Engineer: This site on an MmcQ/YjbR family DNA-binding protein from Rhizobiaceae mixes aromatic rings with long, charged side chains. How does a nanobody cover the greasy surfaces while still satisfying the charges?

The target sequence is: MTHDEFAALALSLPGAVESAHFGTRDFRAPRIFATLPAPNRAALNFLPDQQALMGEVYGALFAAIPNKWGTRGWTHLHLKDCPHDVAESALTMAWKNVQPR

The starting nanobody is: EVQLQASGGGLVQPGGSLRLSCAASGITFTFFAVSWYRQAPGKQREVVATIWDDGGTDYQDSVEGRFTISRDMAKNTVYLQMNSLKPEDTAVYFCNAESLYSPEMDYWGQGTQVTVSS

A model of the two together, with the target as the first chain:
Amino acid sequence: MTHDEFAALALSLPGAVESAHFGTRDFRAPRIFATLPAPNRAALNFLPDQQALMGEVYGALFAAIPNKWGTRGWTHLHLKDCPHDVAESALTMAWKNVQPR
Amino acid sequence: EVQLQASGGGLVQPGGSLRLSCAASGITFTFFAVSWYRQAPGKQREVVATIWDDGGTDYQDSVEGRFTISRDMAKNTVYLQMNSLKPEDTAVYFCNAESLYSPEMDYWGQGTQVTVSS
């Protein structure tokens, strides 16, 4: 999956807007829910339980970010050969976490 | 160039108070989670308090209720107010900033010594 394909999925979600900081594309609705920090890697604003579930279900496709953001639930997604439905589900999950009540 | 400047350490008696400051240049803290860490002699560095980009805070259990992390966005500075200081709080204190938008971006300040002794 390319960055542009990932971005199209992210921007399809209600209220999603794209920005960039430090040369990194990011998506918010209204709070940040995803970033594109590297050519084959996205990052997603998961809760810790969601991080554990997606790692269990999809294996090495998902991995906790190796820092305090990862401890809070932020999770890398490996984009090479990532199915569109997996990315869409992950983006929807992250997007829901940043919605107002 | 990103720089974090930690200051405000010193020698204080048990029960005393200190306020540490971490001033940033080259970044704004609005895009970062900022933490205070400490390292006592012979011990590993440990996280003491974190202020997140959304203003949420987390504390190590041993300092909760005594220490307060806060930020002043106009001064681009994060503070650690340390009250009811104990000898076990003696350590070098470091500030750290990790980016929200690029979590691999990770910056450290120089340490400031806090000594609590009667």
């Amino acid at each position: 999956m390319t960055h542009d394909e990932f971005a199209a999925l992210a921007l399809s979600l209600p209220g999603a807007v794209e920005s960039a900081h430090f040369g990194t594309r990011d998506f918010r609705a209204p709070r940040i829910f995803a970033t594109l920090p590297a050519p084959n890697r996205a990052a997603l604003n998961f809760l810790p339980d969601q991080q554990a579930l997606m790692g269990e279900v999809y294996g090495a496709l998902f991995a906790a970010i190796p820092n305090k953001w990862g401890t809070r639930g932020w999770t890398h997604l490996h984009l090479k050969d990532c199915p569109h439905d997996v990315a869409e589900s992950a983006l929807t999950m992250a997007w829901k976490n940043v919605q107002p009540r | 160039e990103v720089q974090l400047q930690a200051s405000g350490g010193g020698l204080v008696q048990p029960g005393g108070s200190l306020r540490l400051s971490c001033a940033a240049s080259g970044i704004t803290f609005t895009f970062f989670a900022v933490s205070w860490y400490r390292q006592a002699p012979g011990k590993q560095r440990e996280v003491v308090a974190t202020i997140w980009d959304d203003g949420g805070t987390d504390y190590q259990d041993s300092v909760e209720g005594r220490f307060t992390i806060s930020r002043d966005m106009a001064k681009n500075t994060v503070y650690l107010q340390m009250n009811s200081l104990k000898p076990e709080d003696t350590a070098v204190y470091f500030c750290n900033a990790e980016s929200l938008y690029s979590p691999e971006m990770d910056y450290w300040g120089q340490g400031t010594q806090v000594t609590v002794s009667s």

Analyst: It begins with CDR2 and CDR3 around the target's helical Lys68, Trp69 and Arg72, and CDR1 and CDR3 against target His21 and Phe22. Numbering runs sequentially along each chain rather than following an antibody scheme. All structures and binding effects here are computed and would need experimental confirmation. Each round edits the parent, the best nanobody so far.

Engineer: Binder Ser35 hydrogen-bonds to target Lys68, and Asp53 rests against target Trp69. Is Ser35→Thr + Asp53→Phe bad news for binding?

Analyst: Yes, predicted binding suffers. No reliable pose emerges, so I can't tell which edit is responsible.

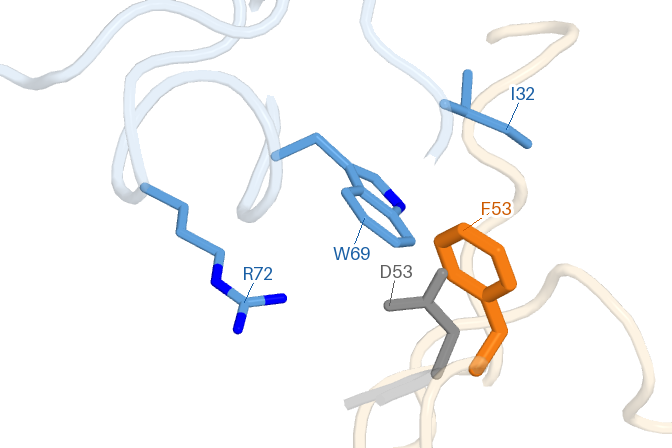
Asp53→Phe near target Ile32, Trp69 and Arg72, with the old side chain gray, the new one orange and the target blue. The close-ups each come from a single predicted structure, whose polar contacts are dashed; a bond that most other predictions lack is treated as absent in the text.

Engineer: Besides Asp53 on target Trp69, binder Asn96 bonds to target Lys68, and Tyr101 touches target His21, Asp26 and Ile32. Does Asp53→Tyr + Asn96→Asp + Tyr101→Arg enhance binding?

Analyst: No, predicted binding is greatly diminished. The new charges look complementary to target Lys68 and Asp26, but the placement is too uncertain to show either pairing.

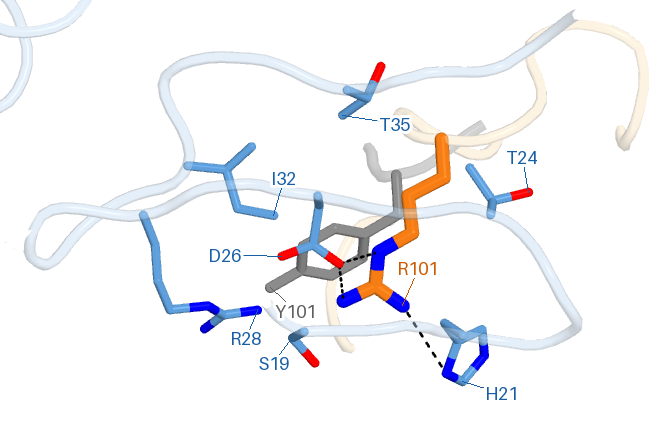
Tyr101→Arg near target His21, Asp26 and Arg28.

Engineer: Binder Ala33 touches target Trp69. Up, down or flat for Ala33→Tyr + Tyr101→Phe, which also changes the ring beside target His21?

Analyst: Flat, as modelled. Tyr33 bonds to target Lys68's backbone, and Phe101 meets target His21, Phe22, Thr24 and Thr35. Binder Asn96 and Glu98 lose contacts with Lys68, so gains and losses may cancel. The starting design stays the parent.

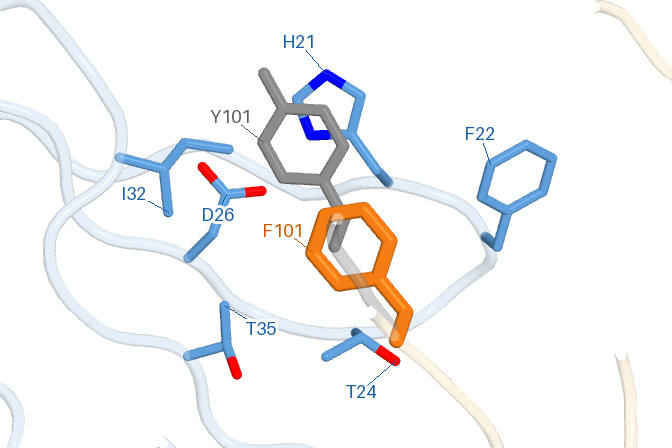
Tyr101→Phe near target His21, Phe22 and Thr24.

Engineer: Binder Trp52 lies against target Lys68, Trp69 and Arg72, Asp53 touches Trp69, and Ser102 has no steady partner. Is Trp52→Glu + Asp53→Trp + Ser102→Thr a gain in affinity?

Analyst: No, predicted affinity falls sharply, with no dependable pose. Losing the ring at 52 is a plausible cause, though it isn't isolated.

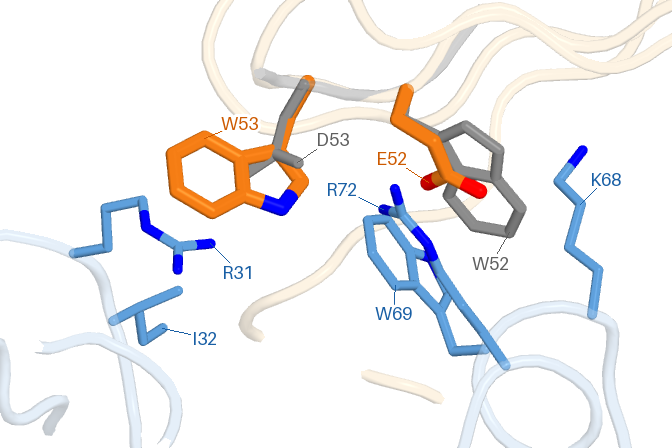
Trp52→Glu + Asp53→Trp laid onto the parent's pose, near target Lys68, Trp69 and Arg72.

Engineer: Binder Met105 touches target Phe22. Compared with the parent, does Met105→Leu improve binding?

Analyst: No, predicted binding is on a par. Leucine reaches the same ring, suggesting either hydrophobic side chain serves. Methionine stays.

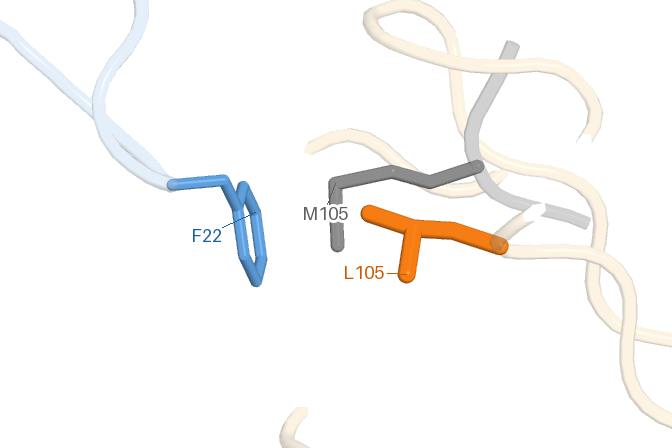
Met105→Leu beside target Phe22.

Engineer: Binder Phe32 only grazes target Phe22 and Trp69. Is Phe32→Thr bad news?

Analyst: No, good news: predicted binding rises, making this the parent. Thr32 merely brushes Trp69, but binder Tyr37 and Glu98 gain hydrogen bonds to target Lys68, and Phe31 reaches target Ile32. Some CDR3 packing is lost. The benefit is probably indirect, through a resettled interface.

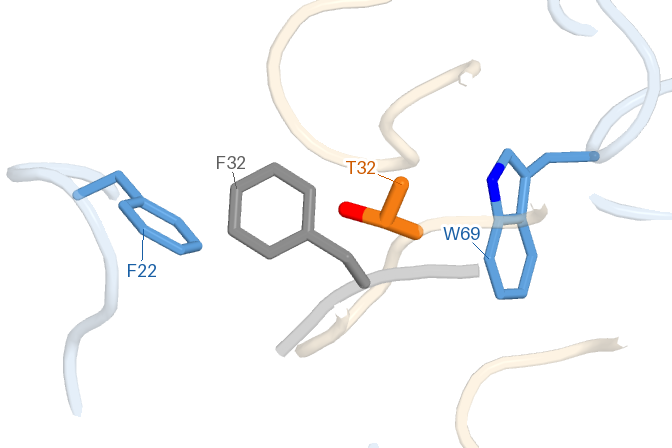
Phe32→Thr near target Phe22 and Trp69.

Engineer: Binder Trp52 still spans target Lys68, Trp69 and Arg72, while Gly56 has no steady contact. Is binding enhanced by Trp52→Phe + Gly56→Tyr?

Analyst: Yes, enhanced in the prediction, and both edits carry forward. Phe52 keeps all three partners, and Tyr56 lies against Arg72, whose flat, positive end suits an aromatic ring. Binder Tyr37 and Thr50 now press on Lys68, although Asn96 loses its bond there. The credit can't be divided.

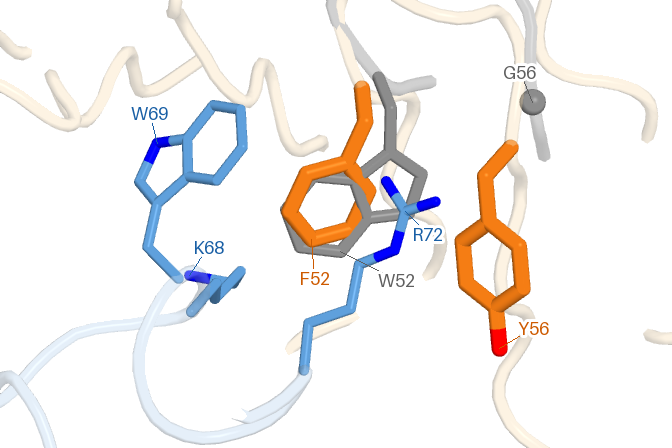
Trp52→Phe + Gly56→Tyr beside target Lys68, Trp69 and Arg72.

Engineer: Binder Leu100 sits against target Trp69 and Trp74. Up, down or flat for Leu100→Tyr?

Analyst: Down, and steeply, by the prediction. Tyrosine keeps both tryptophans and adds target Thr35, but binder Ser35 and Tyr37 stop packing against target Lys68. The larger ring may shift the nanobody at the expense of that lysine.

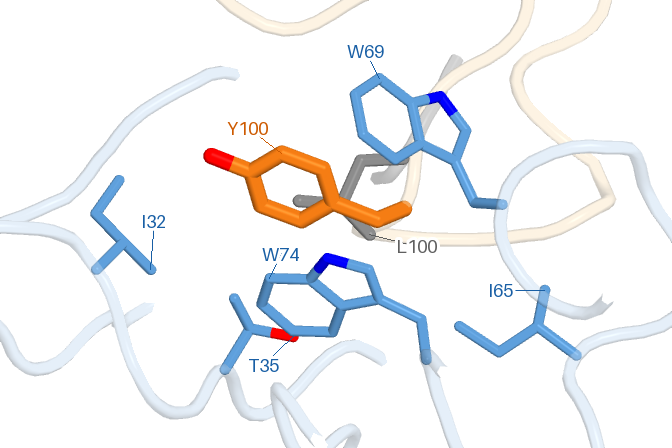
Leu100→Tyr near target Thr35, Trp69 and Trp74.

Engineer: Binder Tyr101 now covers target His21, Phe22, Thr24 and Thr35 and hydrogen-bonds to Asp26. Is Tyr101→Met a gain in affinity?

Analyst: No, it reduces predicted affinity. Methionine touches the same residues but cannot replace the hydroxyl's bond, and binder Ser99 loses its backbone hydrogen bond to target Asn67. Either loss could matter in this parent.

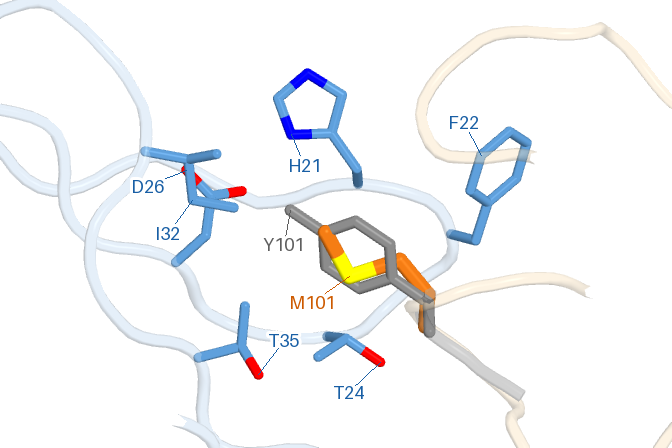
Tyr101→Met near target His21, Thr24 and Asp26.

Engineer: Binder Phe52 contacts target Lys68, Trp69 and Arg72, while Asp53 now just skims Trp69. Against the parent, does Phe52→Gly + Asp53→Glu improve binding?

Analyst: No, predicted binding declines severely, and the pose is unresolved. Glycine probably leaves a gap where one ring served three target residues.

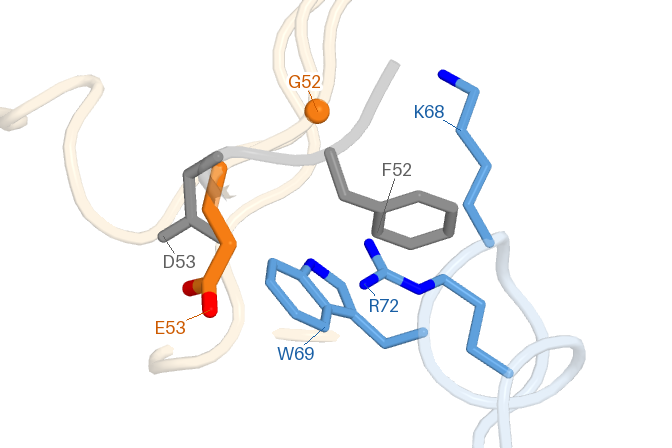
Phe52→Gly + Asp53→Glu near target Lys68, Trp69 and Arg72.

Engineer: Binder Leu100 meets target Trp69 and Trp74, and Tyr101 bonds to target Asp26. Is Leu100→Val + Tyr101→Glu bad news?

Analyst: Yes, predicted binding suffers badly. Without a trustworthy pose I can only guess that valine falls short of the tryptophans or that glutamate repels Asp26.

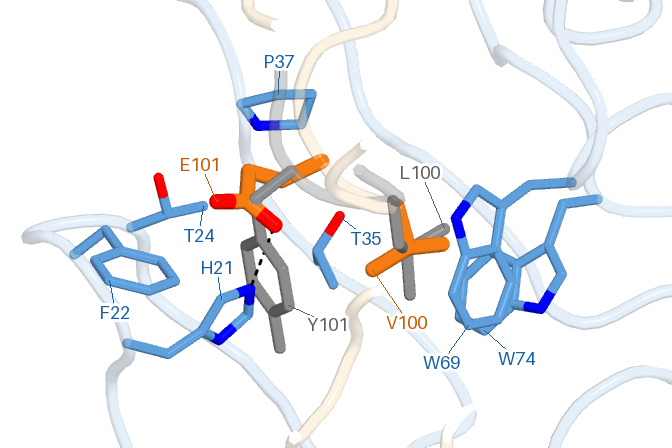
Leu100→Val + Tyr101→Glu near target His21, Trp69 and Trp74.

Engineer: Binder Phe31 touches target His21 and Ile32, Phe52 lies on the helix, and Tyr101 bonds to target Asp26. Does moving hydroxyls with Phe31→Tyr + Phe52→Tyr + Tyr101→Phe enhance binding?

Analyst: No, computed binding is much diminished. Tyr52 bonds to target Lys68's backbone, while binder Glu98 loses its bond to that backbone. Tyr31 leaves His21, and the Asp26 and Ser99 bonds disappear. One new hydrogen bond may simply displace another.

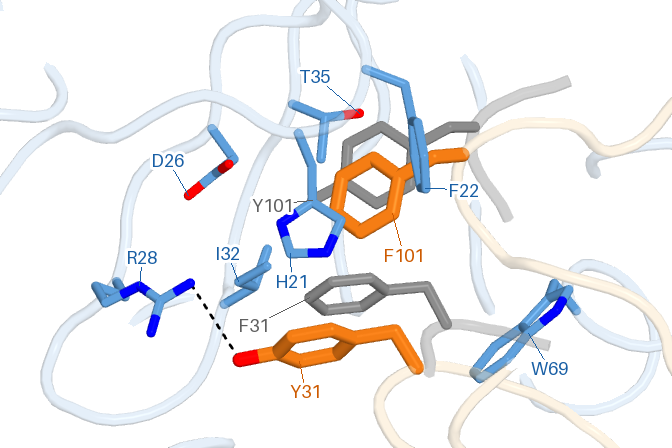
Phe31→Tyr + Tyr101→Phe near target His21, Asp26 and Ile32.

Engineer: Binder Phe52 and Tyr101 still have those partners. Up, down or flat for Phe52→His + Tyr101→Phe?

Analyst: Far down, as predicted. His52 bonds to target Lys68's backbone but stops packing against that residue. Phe101 touches plenty, yet the bonds to target Asp26 and Asn67 go. Polar gains at 52 apparently don't compensate.

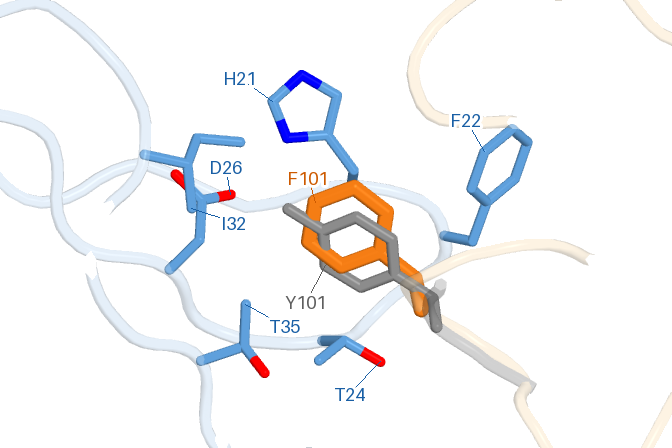
Tyr101→Phe near target His21, Asp26 and Thr35.

Engineer: Binder Pro103 hardly reaches target Pro66 and Asn67, while Phe31 and Tyr101 both contact target His21. Is Phe31→Leu + Tyr101→Phe + Pro103→Leu a gain in affinity?

Analyst: No, expected affinity is reduced. Leu31 keeps the old partners and Leu103 settles on Pro66, but the bonds to target Asp26 and Asn67 are lost again, perhaps outweighing the added packing.

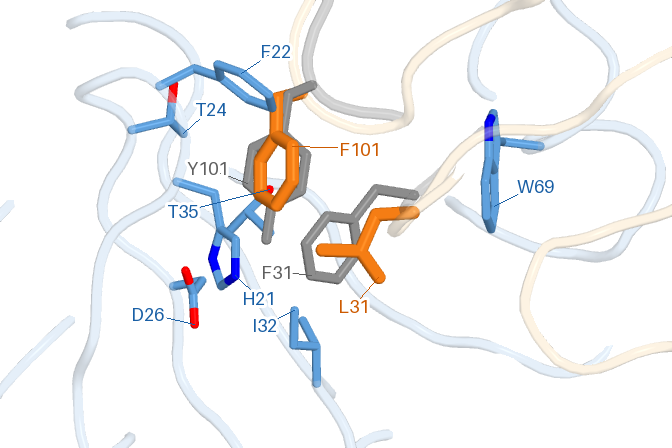
Phe31→Leu + Tyr101→Phe near target His21, Asp26 and Ile32.

Engineer: Binder Ser99 makes that backbone bond to target Asn67, Leu100 meets the target's tryptophans, and Glu104 has no steady partner. Does Ser99→Pro + Leu100→Gln + Glu104→Ser improve on the parent?

Analyst: No, predicted binding declines steeply, without a credible pose. Proline lacks a backbone NH and constrains the loop, while glutamine brings polarity to an aromatic patch. Either could hurt.

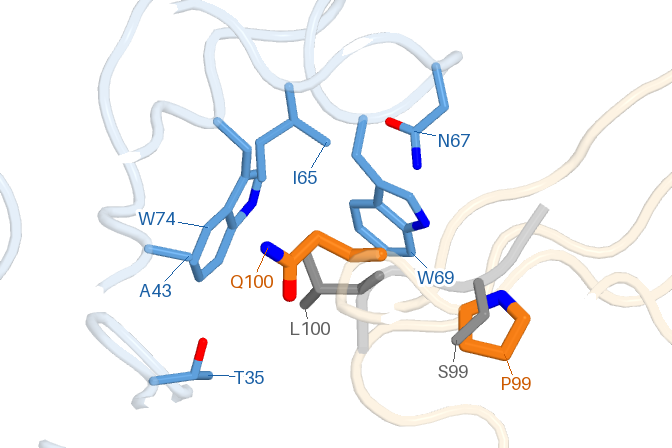
Ser99→Pro + Leu100→Gln near target Asn67, Trp69 and Trp74.

Engineer: Binder Thr32 brushes target Trp69, Tyr101 bonds to target Asp26, and Pro103 skims target Pro66 and Asn67. Is Thr32→Phe + Tyr101→Met + Pro103→Leu bad news?

Analyst: No, predicted binding rises greatly, and this becomes the parent. Binder Phe32 and Met105 contact target Phe22. Met101 lies along target His21, Thr24, Asp26 and Thr35, with a backbone hydrogen bond to Thr24, and Leu103 reaches target Pro66 and His76. Met101 alone was unfavorable, as was Phe32 relative to threonine earlier, so context seems decisive. Replacing proline may let CDR3 settle differently.

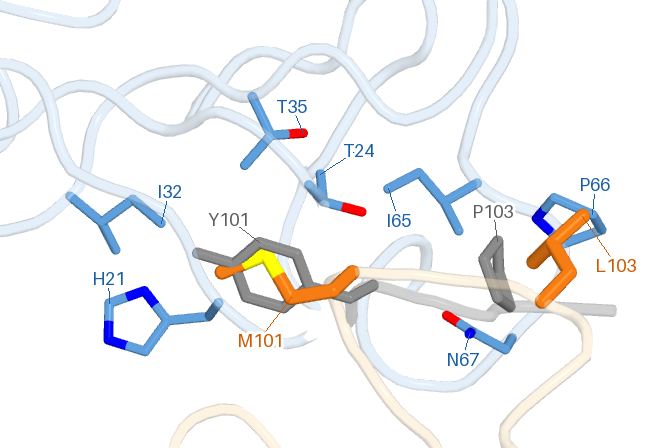
Tyr101→Met + Pro103→Leu near target His21, Thr24 and Pro66.

Engineer: Binder Tyr56 rests on target Arg72, and Leu103 on target Pro66 and His76. Is binding enhanced by Tyr56→Gly + Leu103→Pro?

Analyst: No, it is strongly diminished in the prediction. Gly56 scarcely reaches Arg72, Pro103 has no steady contact, and the bond to target Asn67 goes. The pair evidently matters, though their shares are unknown.

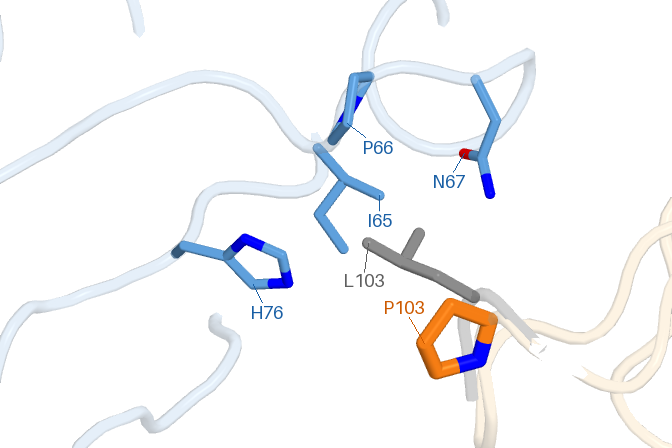
Leu103→Pro near target Pro66, Asn67 and His76.

Engineer: Binder Phe31 touches target His21 and Ile32, and Phe32 touches target Phe22. Up, down or flat for Phe31→Leu + Phe32→Tyr?

Analyst: Down, as modelled. Both keep their partners, so local contacts don't explain it, although binder Ser99 again loses its bond to target Asn67.

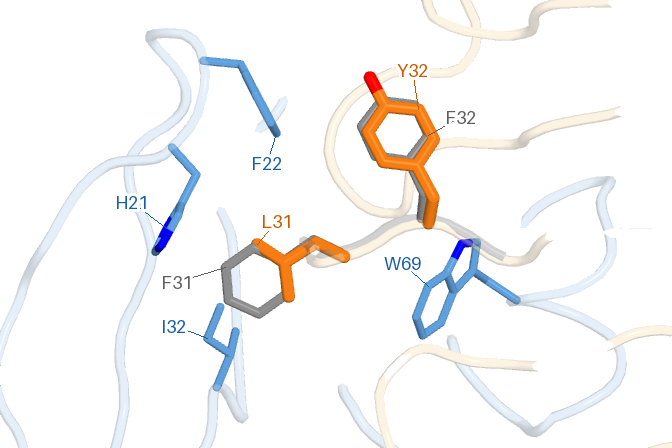
Phe31→Leu + Phe32→Tyr near target His21, Phe22 and Ile32.

Engineer: Which design comes out best overall?

Analyst: The one carrying Trp52→Phe + Gly56→Tyr + Tyr101→Met + Pro103→Leu, with position 32 back at phenylalanine. It has a confidently modelled interface and is predicted to bind far better than the start.

Its sequence is: EVQLQASGGGLVQPGGSLRLSCAASGITFTFFAVSWYRQAPGKQREVVATIFDDGYTDYQDSVEGRFTISRDMAKNTVYLQMNSLKPEDTAVYFCNAESLMSLEMDYWGQGTQVTVSS

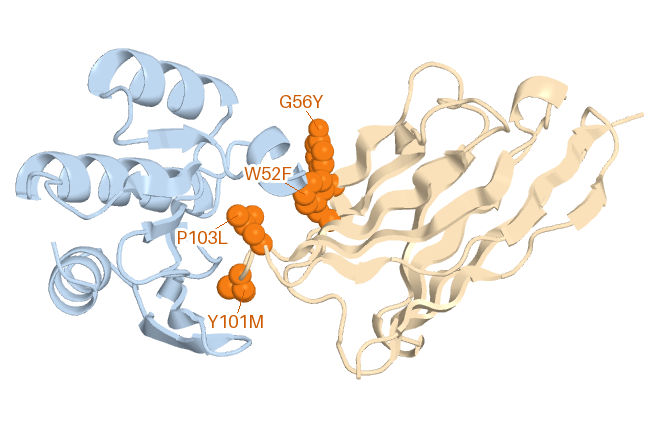
The whole final complex, with the target pale blue, the binder pale orange and side chains that differ from the start as orange spheres.

Engineer: So what does this target want from a binder?

Analyst: The predictions favor enclosing target Lys68 with binder Tyr37, Val47, Thr50 and Phe52, while Glu98 supplies a salt bridge. Target Arg72 suits an acid at binder position 54 and aromatic rings at 52 and 56. Target Trp69 and Trp74 favor leucine at 100.

Around target His21 and Phe22, the predictions favor phenylalanines at 31 and 32 and a hydrophobic residue at 105. Methionine at 101 is favored only in company, here with Phe32 and with Leu103 reaching target Pro66 and His76. Binder Ser99's backbone bond to target Asn67 looks worth preserving, since it repeatedly disappears in designs predicted to be weaker.

The predictions argue against tyrosine at 100. Less certainly, because those edits came in groups, they also disfavor small or polar replacements for Phe52, bulky rings at 53, shorter or polar side chains at 100, and charges at 101.